User: The target is an AlpA family phage regulatory protein from Enterobacterales, possibly a single domain of it, and the binder is a nanobody.

Target: MKQQRKPRAKISTPYPTSGNARKRHTADFLGISDATLNRWEKAGKIPKSFELEKGLSVFDAAEIRSWVDAKKAQREGV

Starting nanobody: DVQLVESGGGLVQPGGSLRLSCAASESIASAGLLAWYRQGPGEQRELVAVITKSGFALYADSVKGRFTISRDNAKNMVYLLMSNLRPEDTAVYYCNRLSNGPWGQGTQVTVSS

Computed backbone of the complex, before any changes:
Amino acid sequence: MKQQRKPRAKISTPYPTSGNARKRHTADFLGISDATLNRWEKAGKIPKSFELEKGLSVFDAAEIRSWVDAKKAQREGV
Amino acid sequence: DVQLVESGGGLVQPGGSLRLSCAASESIASAGLLAWYRQGPGEQRELVAVITKSGFALYADSVKGRFTISRDNAKNMVYLLMSNLRPEDTAVYYCNRLSNGPWGQGTQVTVSS
Repeated sequence: MKQQRKPRAKISTPYPTSGNARKRHTADFLGISDATLNRWEKAGKIPKSFELEKGLSVFDAAEIRSWVDAKKAQREGV
Repeated sequence: DVQLVESGGGLVQPGGSLRLSCAASESIASAGLLAWYRQGPGEQRELVAVITKSGFALYADSVKGRFTISRDNAKNMVYLLMSNLRPEDTAVYYCNRLSNGPWGQGTQVTVSS
């Protein structure tokens, strides 16, 4: 029996201040889709993920938070 | 309480290049964002470039493609390589953590024929 796909719930746990974060948690923190995050990463617009193990990609949470702060500063400084 | 001291400015002709340096008094390996700002005559200070701890850089549109920010955490240095300089790049350049101060003395860049 096929299970109907439900919309993915937003992650409510706080995004880490340091350490590793999964792609989905990072996308949710940024308020974008997984597809958008993948597109930005491939285009070099955001700090890249790395593999801890084959098939397990993570972002450095501190780098993502720093990138957000940098984007905010760039907008204010223009 | 890191002190940042700018150097490498000078007089250069349009189209020329300069590399600015920013020496830190303490390790910057744990520092987050580091940035270059500039202030032209009678203008407000503006953000030119910012770099994350891992080396990811963002630039103001006015310098994109011409300027490169980099950091060397081992040497406690931040750099701004400026290429294809234009008269409107004339300013005092400051290095800072992405904050409102304190500011160093800066280093003067003058682009004039």

Where does it sit?

Expert: Against the target's helix around E63 to Q74 and its G44 to P47 loop, mainly through CDR2. Numbering is sequential along each chain, and every replacement is in the nanobody. All complexes here are modelled, so binding outcomes are predictions, not measurements.

User: L33 in CDR1 rests against target S66, D69 and A70. Is L33M a gain-of-affinity replacement?

Expert: No, it reduces predicted affinity. Methionine keeps those contacts and binder L58 gains target W67, but binder K53 loses its backbone hydrogen bond to target E63. Branched leucine may fit more snugly than flexible methionine.

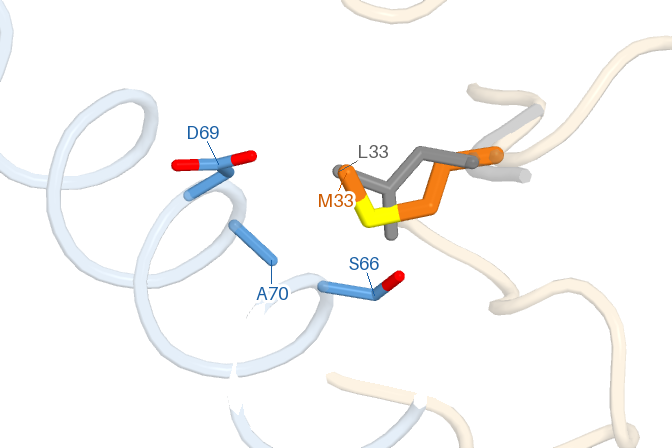
L33M beside target S66, D69 and A70, with old side chains gray, new ones orange and target residues blue. In every panel, a dashed line is a polar contact in that particular model; the text follows the consensus of the predictions, so the two can differ.

User: In CDR2, L58 touches target A70 and K71, and Y59's backbone hydrogen-bonds to target Q74. What happens with L58K+Y59F?

Expert: Predicted binding decreases sharply, and no reliable pose emerges. A lysine near target K71 could be repelled, though the replacements aren't separated.

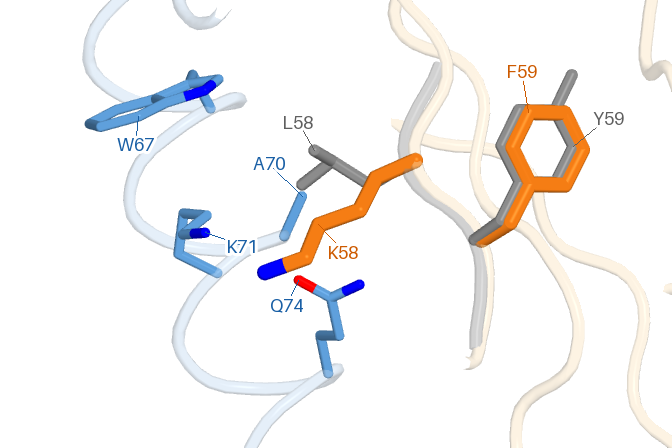
L58K+Y59F overlaid on the earlier pose, with target A70, K71 and Q74.

User: Would L58F alone, at that A70 and K71 contact, disrupt binding?

Expert: Yes, predicted binding is badly disrupted, leaving the placement uncertain. Phenylalanine is still hydrophobic, so shape is the likely problem.

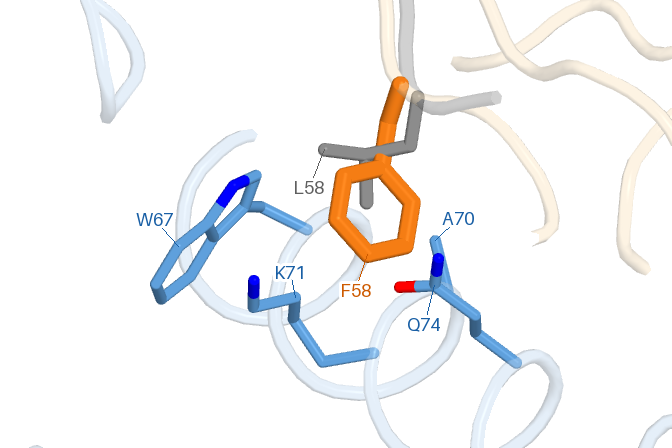
L58F near target W67, A70 and K71.

User: F56 in CDR2 lies against target G44, K45, I46, P47 and W67. Will the target be bound less tightly after F56E?

Expert: Yes, far less tightly in the model, with no dependable pose. Glutamate probably cannot replace a ring's packing against proline and tryptophan.

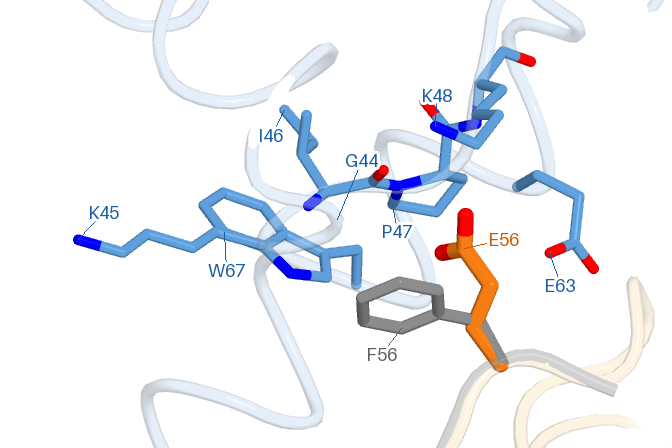
F56E overlaid on the earlier pose, with target G44 to K48 and W67.

User: Does L58Y, facing target A70 and K71, give better affinity than the starting design has?

Expert: No, much poorer predicted affinity, and no convincing complex. Like phenylalanine, tyrosine may be too bulky against this helix.

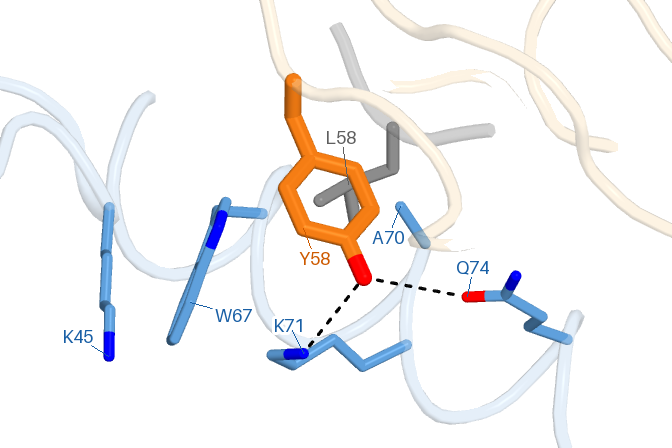
L58Y near target W67, A70 and K71.

User: I only have budget for improvements. T52 in CDR2 touches and hydrogen-bonds to target E63, and L58 meets target A70 and K71. Does T52H+L58A qualify?

Expert: It doesn't; predicted binding drops steeply and the pose is unresolved. Histidine may crowd the helix, or alanine may leave a gap.

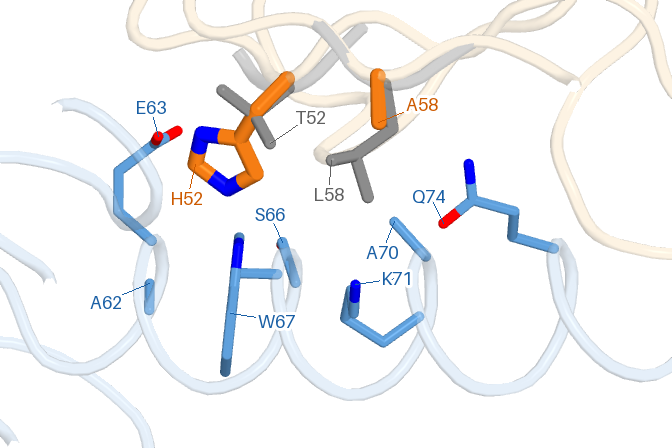
T52H+L58A overlaid on the earlier pose, with target E63, A70 and K71.

User: K53 in CDR2 bonds to target E63 through its backbone. Paired with a change at the A70 and K71 contact, is K53E+L58N a gain?

Expert: No, computed affinity falls greatly, without a credible pose. Polar asparagine could spoil leucine's packing, but this variant can't assign blame.

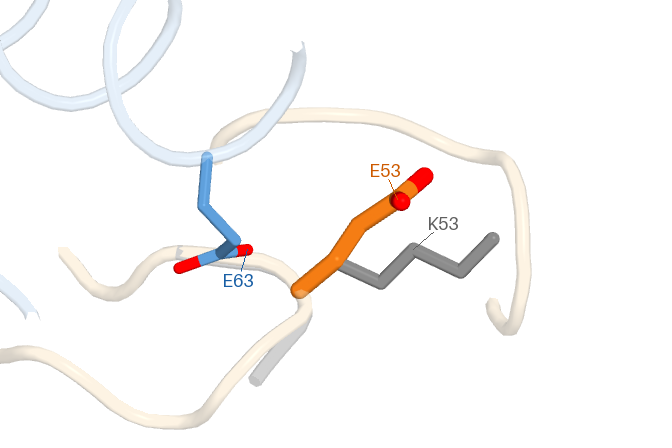
K53E overlaid on the earlier pose, beside target E63.

User: T52 bonds to target E63, while G101 in CDR3 has no consistent contact. I'm planning T52I+G101T. What happens?

Expert: Predicted binding increases, making this the current lead. I52 touches target S66 instead of E63, T101 stays off the interface, and binder K53 and S54 lose their backbone bonds to E63. Hydrophobic packing may outweigh those bonds, though neither replacement can be credited alone.

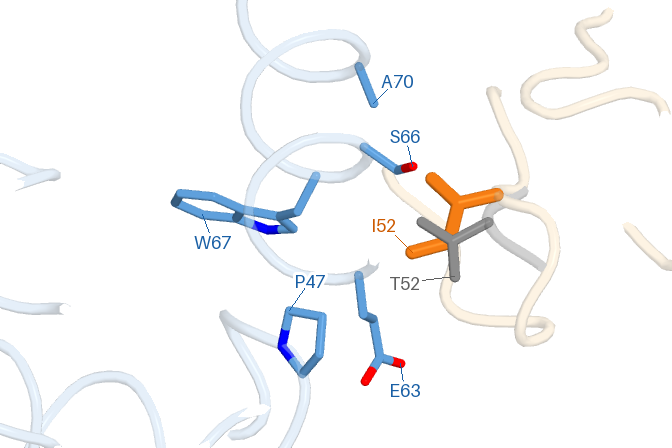
T52I near target E63, S66 and W67.

User: In this lead, F56 covers the target's loop and W67, and L58 touches target W67, A70 and K71. Would F56H+L58I disrupt binding?

Expert: Yes, severely, by prediction, and no pose is trustworthy. Histidine is more polar and isoleucine branches closer to the backbone; either might upset the fit.

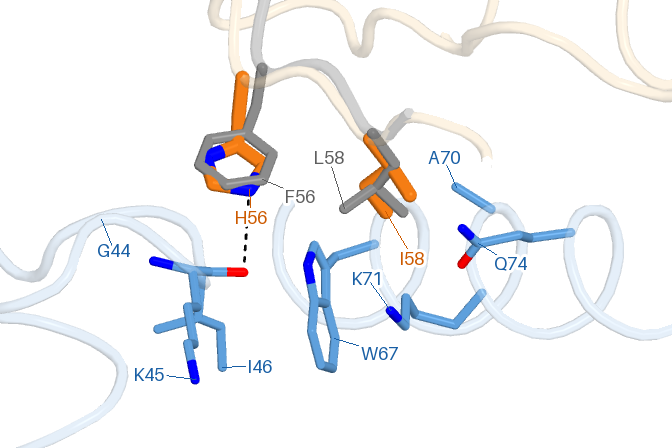
F56H+L58I near target G44 to I46, W67, A70 and K71.

User: V50 in CDR2 touches target A70, and L98 in CDR3 touches target A73. Is the target held less tightly after V50L+L98M?

Expert: Yes, less tightly in the model. Both keep their partners, so the contacts don't explain it. Longer side chains may hold the helix farther away.

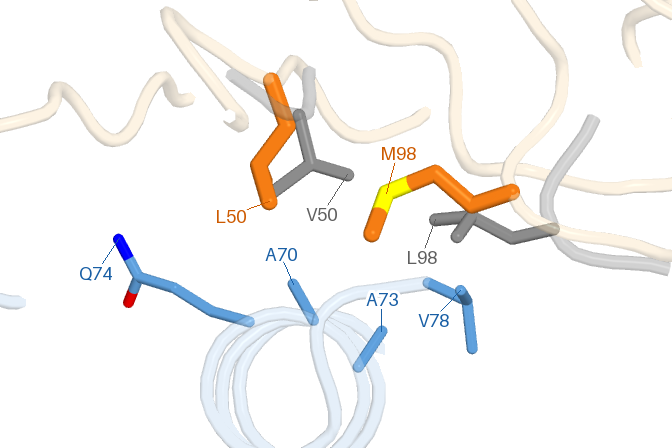
V50L+L98M near target A70 and A73.

User: I52 meets target S66, and F56 the target's loop and W67. Does I52N+F56L beat the current lead's affinity?

Expert: No, predicted affinity is far poorer, with no settled pose. Both replacements give up hydrophobic surface, a plausible cause.

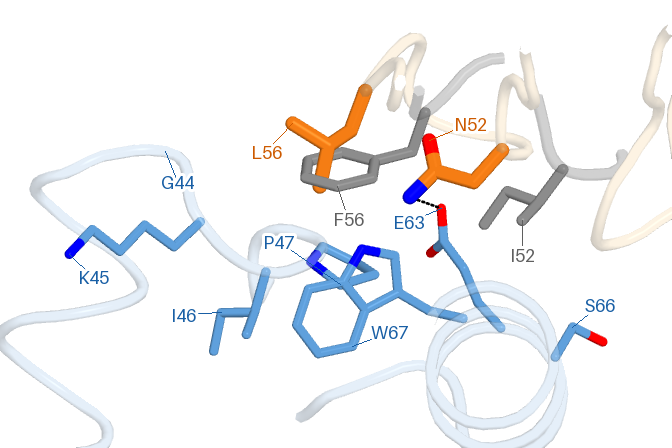
I52N+F56L near target G44 to P47, S66 and W67.

User: L33 now touches target D69 and A70, and I52 touches target S66. Does L33Y+I52Y earn a place in my budget?

Expert: It doesn't; modelled binding goes far down and the docking is unreliable. The added rings may overcrowd this stretch of helix.

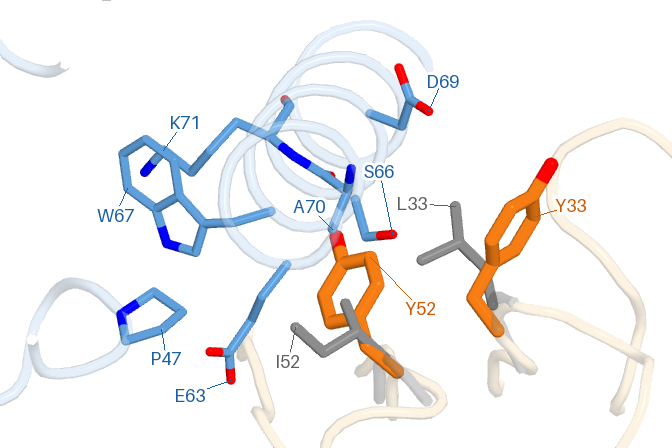
L33Y+I52Y overlaid on the earlier pose, with target S66, D69 and A70.

User: Does F56A, at the contact with the target's loop and W67, gain affinity?

Expert: No, it greatly reduces predicted affinity and yields no clear pose. A methyl group presumably leaves the ring's space empty.

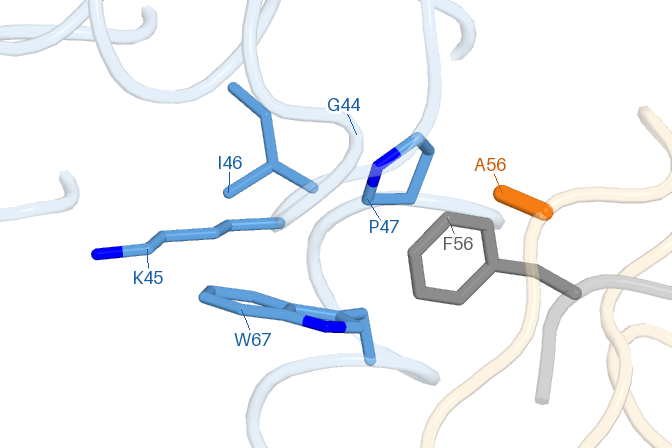
F56A near target G44 to P47 and W67.

User: G32 in CDR1 makes no lasting target contact. What happens if I introduce G32K?

Expert: Predicted binding increases, and this becomes the current lead. K32 makes no lasting contact either, so the interface offers no explanation. Replacing glycine might stiffen CDR1.

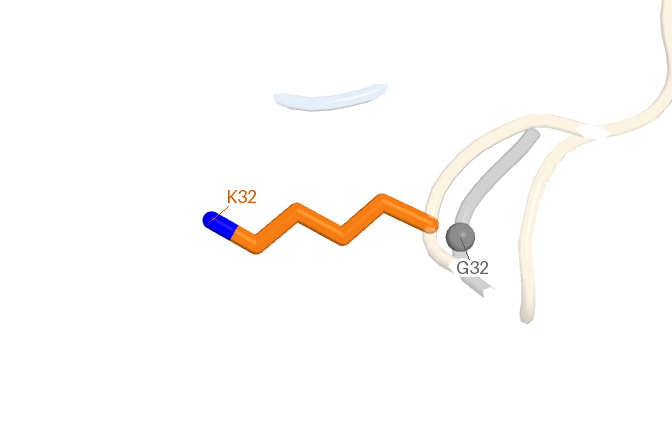
G32K, with no target residue close enough to draw.

User: L98 rests on target A73. Would L98V disrupt binding?

Expert: No, it enhances predicted binding and is carried forward. V98 still meets A73, while binder framework residue L47 loses its contact with target Q74 and a backbone bond to target G77. The contacts don't account for the gain; perhaps a shorter side chain seats better.

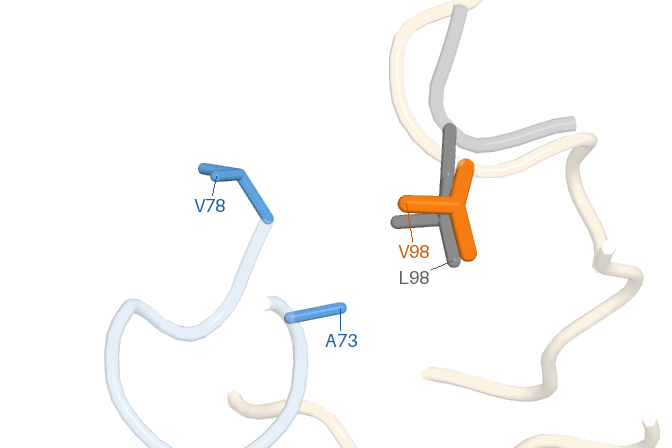
L98V near target A73 and V78.

User: Neither A31 in CDR1 nor K53 consistently touches the target in the current lead. Is the target bound less tightly after A31I+K53E?

Expert: No, more tightly by prediction, so both are kept. E53 hydrogen-bonds to target S66, binder L47 regains target Q74, and I31 makes no regular contact. A carboxylate suits serine's hydroxyl, but I31 could contribute indirectly. This also suggests L58N was the trouble in K53E+L58N, although the background differs.

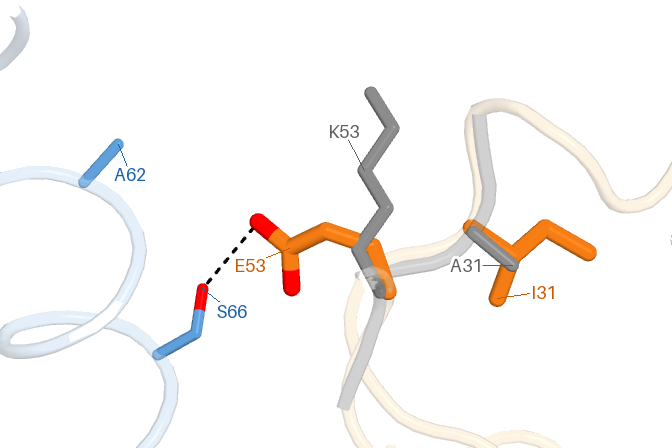
A31I+K53E near target A62 and S66.

User: L33 touches target S66, D69 and A70, and F56 still covers the target's loop and W67. Does L33F+F56L improve on the current lead?

Expert: No, expected affinity is far poorer, and the model finds no firm pose. Adding bulk at the helix, removing it at the loop, or both could be responsible.

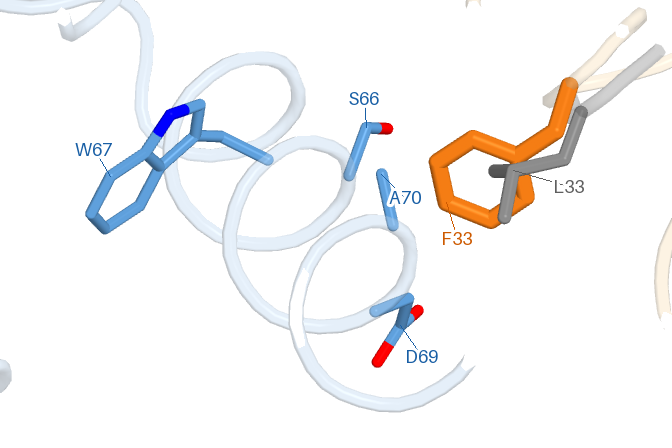
L33F near target S66, D69 and A70.

User: Does F56L alone, at that loop and W67 contact, qualify for my budget?

Expert: It doesn't; predicted binding goes down heavily. Leucine keeps target I46, P47 and W67 but misses G44 and K45, and binder L47 loses target A73. Hydrophobicity without the ring's reach seems insufficient.

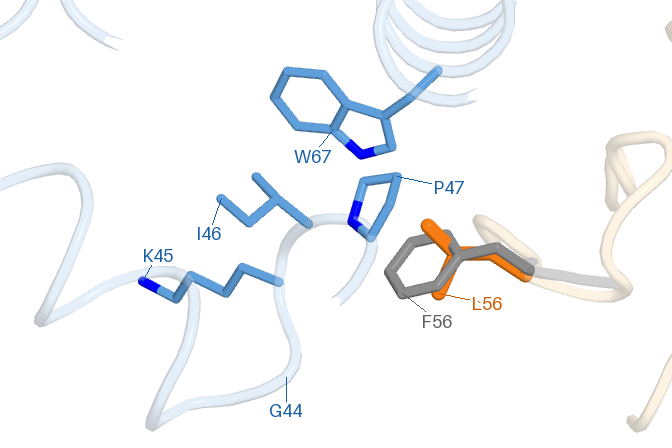
F56L near target G44 to P47 and W67.

User: And is L33F alone, facing target S66, D69 and A70, a gain-of-affinity replacement?

Expert: No, it cuts predicted affinity sharply. Phenylalanine keeps D69 and A70 but loses S66, while binder L47 and V50 lose target A73 and A70, respectively. The ring probably props the helix away.

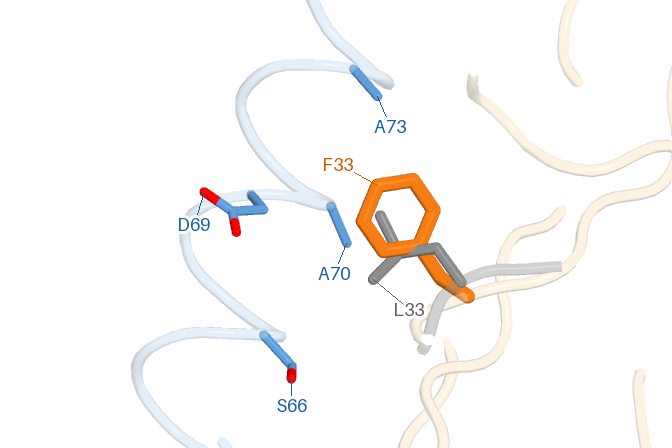
L33F near target S66, D69, A70 and A73.

User: Which design comes out best?

Expert: The one carrying A31I+G32K+T52I+K53E+L98V+G101T. Its predicted binding is far better than the start's, with a confidently modelled interface.

Final nanobody: DVQLVESGGGLVQPGGSLRLSCAASESIASIKLLAWYRQGPGEQRELVAVIIESGFALYADSVKGRFTISRDNAKNMVYLLMSNLRPEDTAVYYCNRVSNTPWGQGTQVTVSS

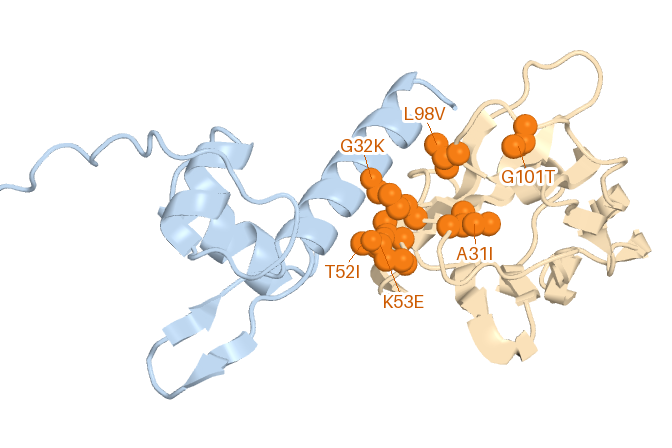
The whole final complex, target pale blue and binder pale orange, with changed side chains as orange spheres.

User: What does this target want from a binder?

Expert: The predictions favor phenylalanine at binder position 56, spanning the target's G44 to P47 loop and W67, and leucine at 58, against target A70 and K71. Every variant changing either fares far worse, though several carry another replacement too.

Along the helix, they favor compact aliphatic side chains: binder L33 at target S66, D69 and A70, V50 at A70, I52 at S66, and V98 at A73. Hydrogen bonds border this patch, from binder E53 to target S66, S54 to E63, and the Y59 backbone to Q74. In the framework, binder L47 meets target A73, Q74 and G77, and Y37 meets V78. Binder K32 helps without a steady contact, while I31, I52, E53 and T101 are supported only as members of pairs.

The predictions argue against aromatic rings at 33 or 58, methionine at 33, lengthening 50 and 98 together, and smaller or charged side chains at 56.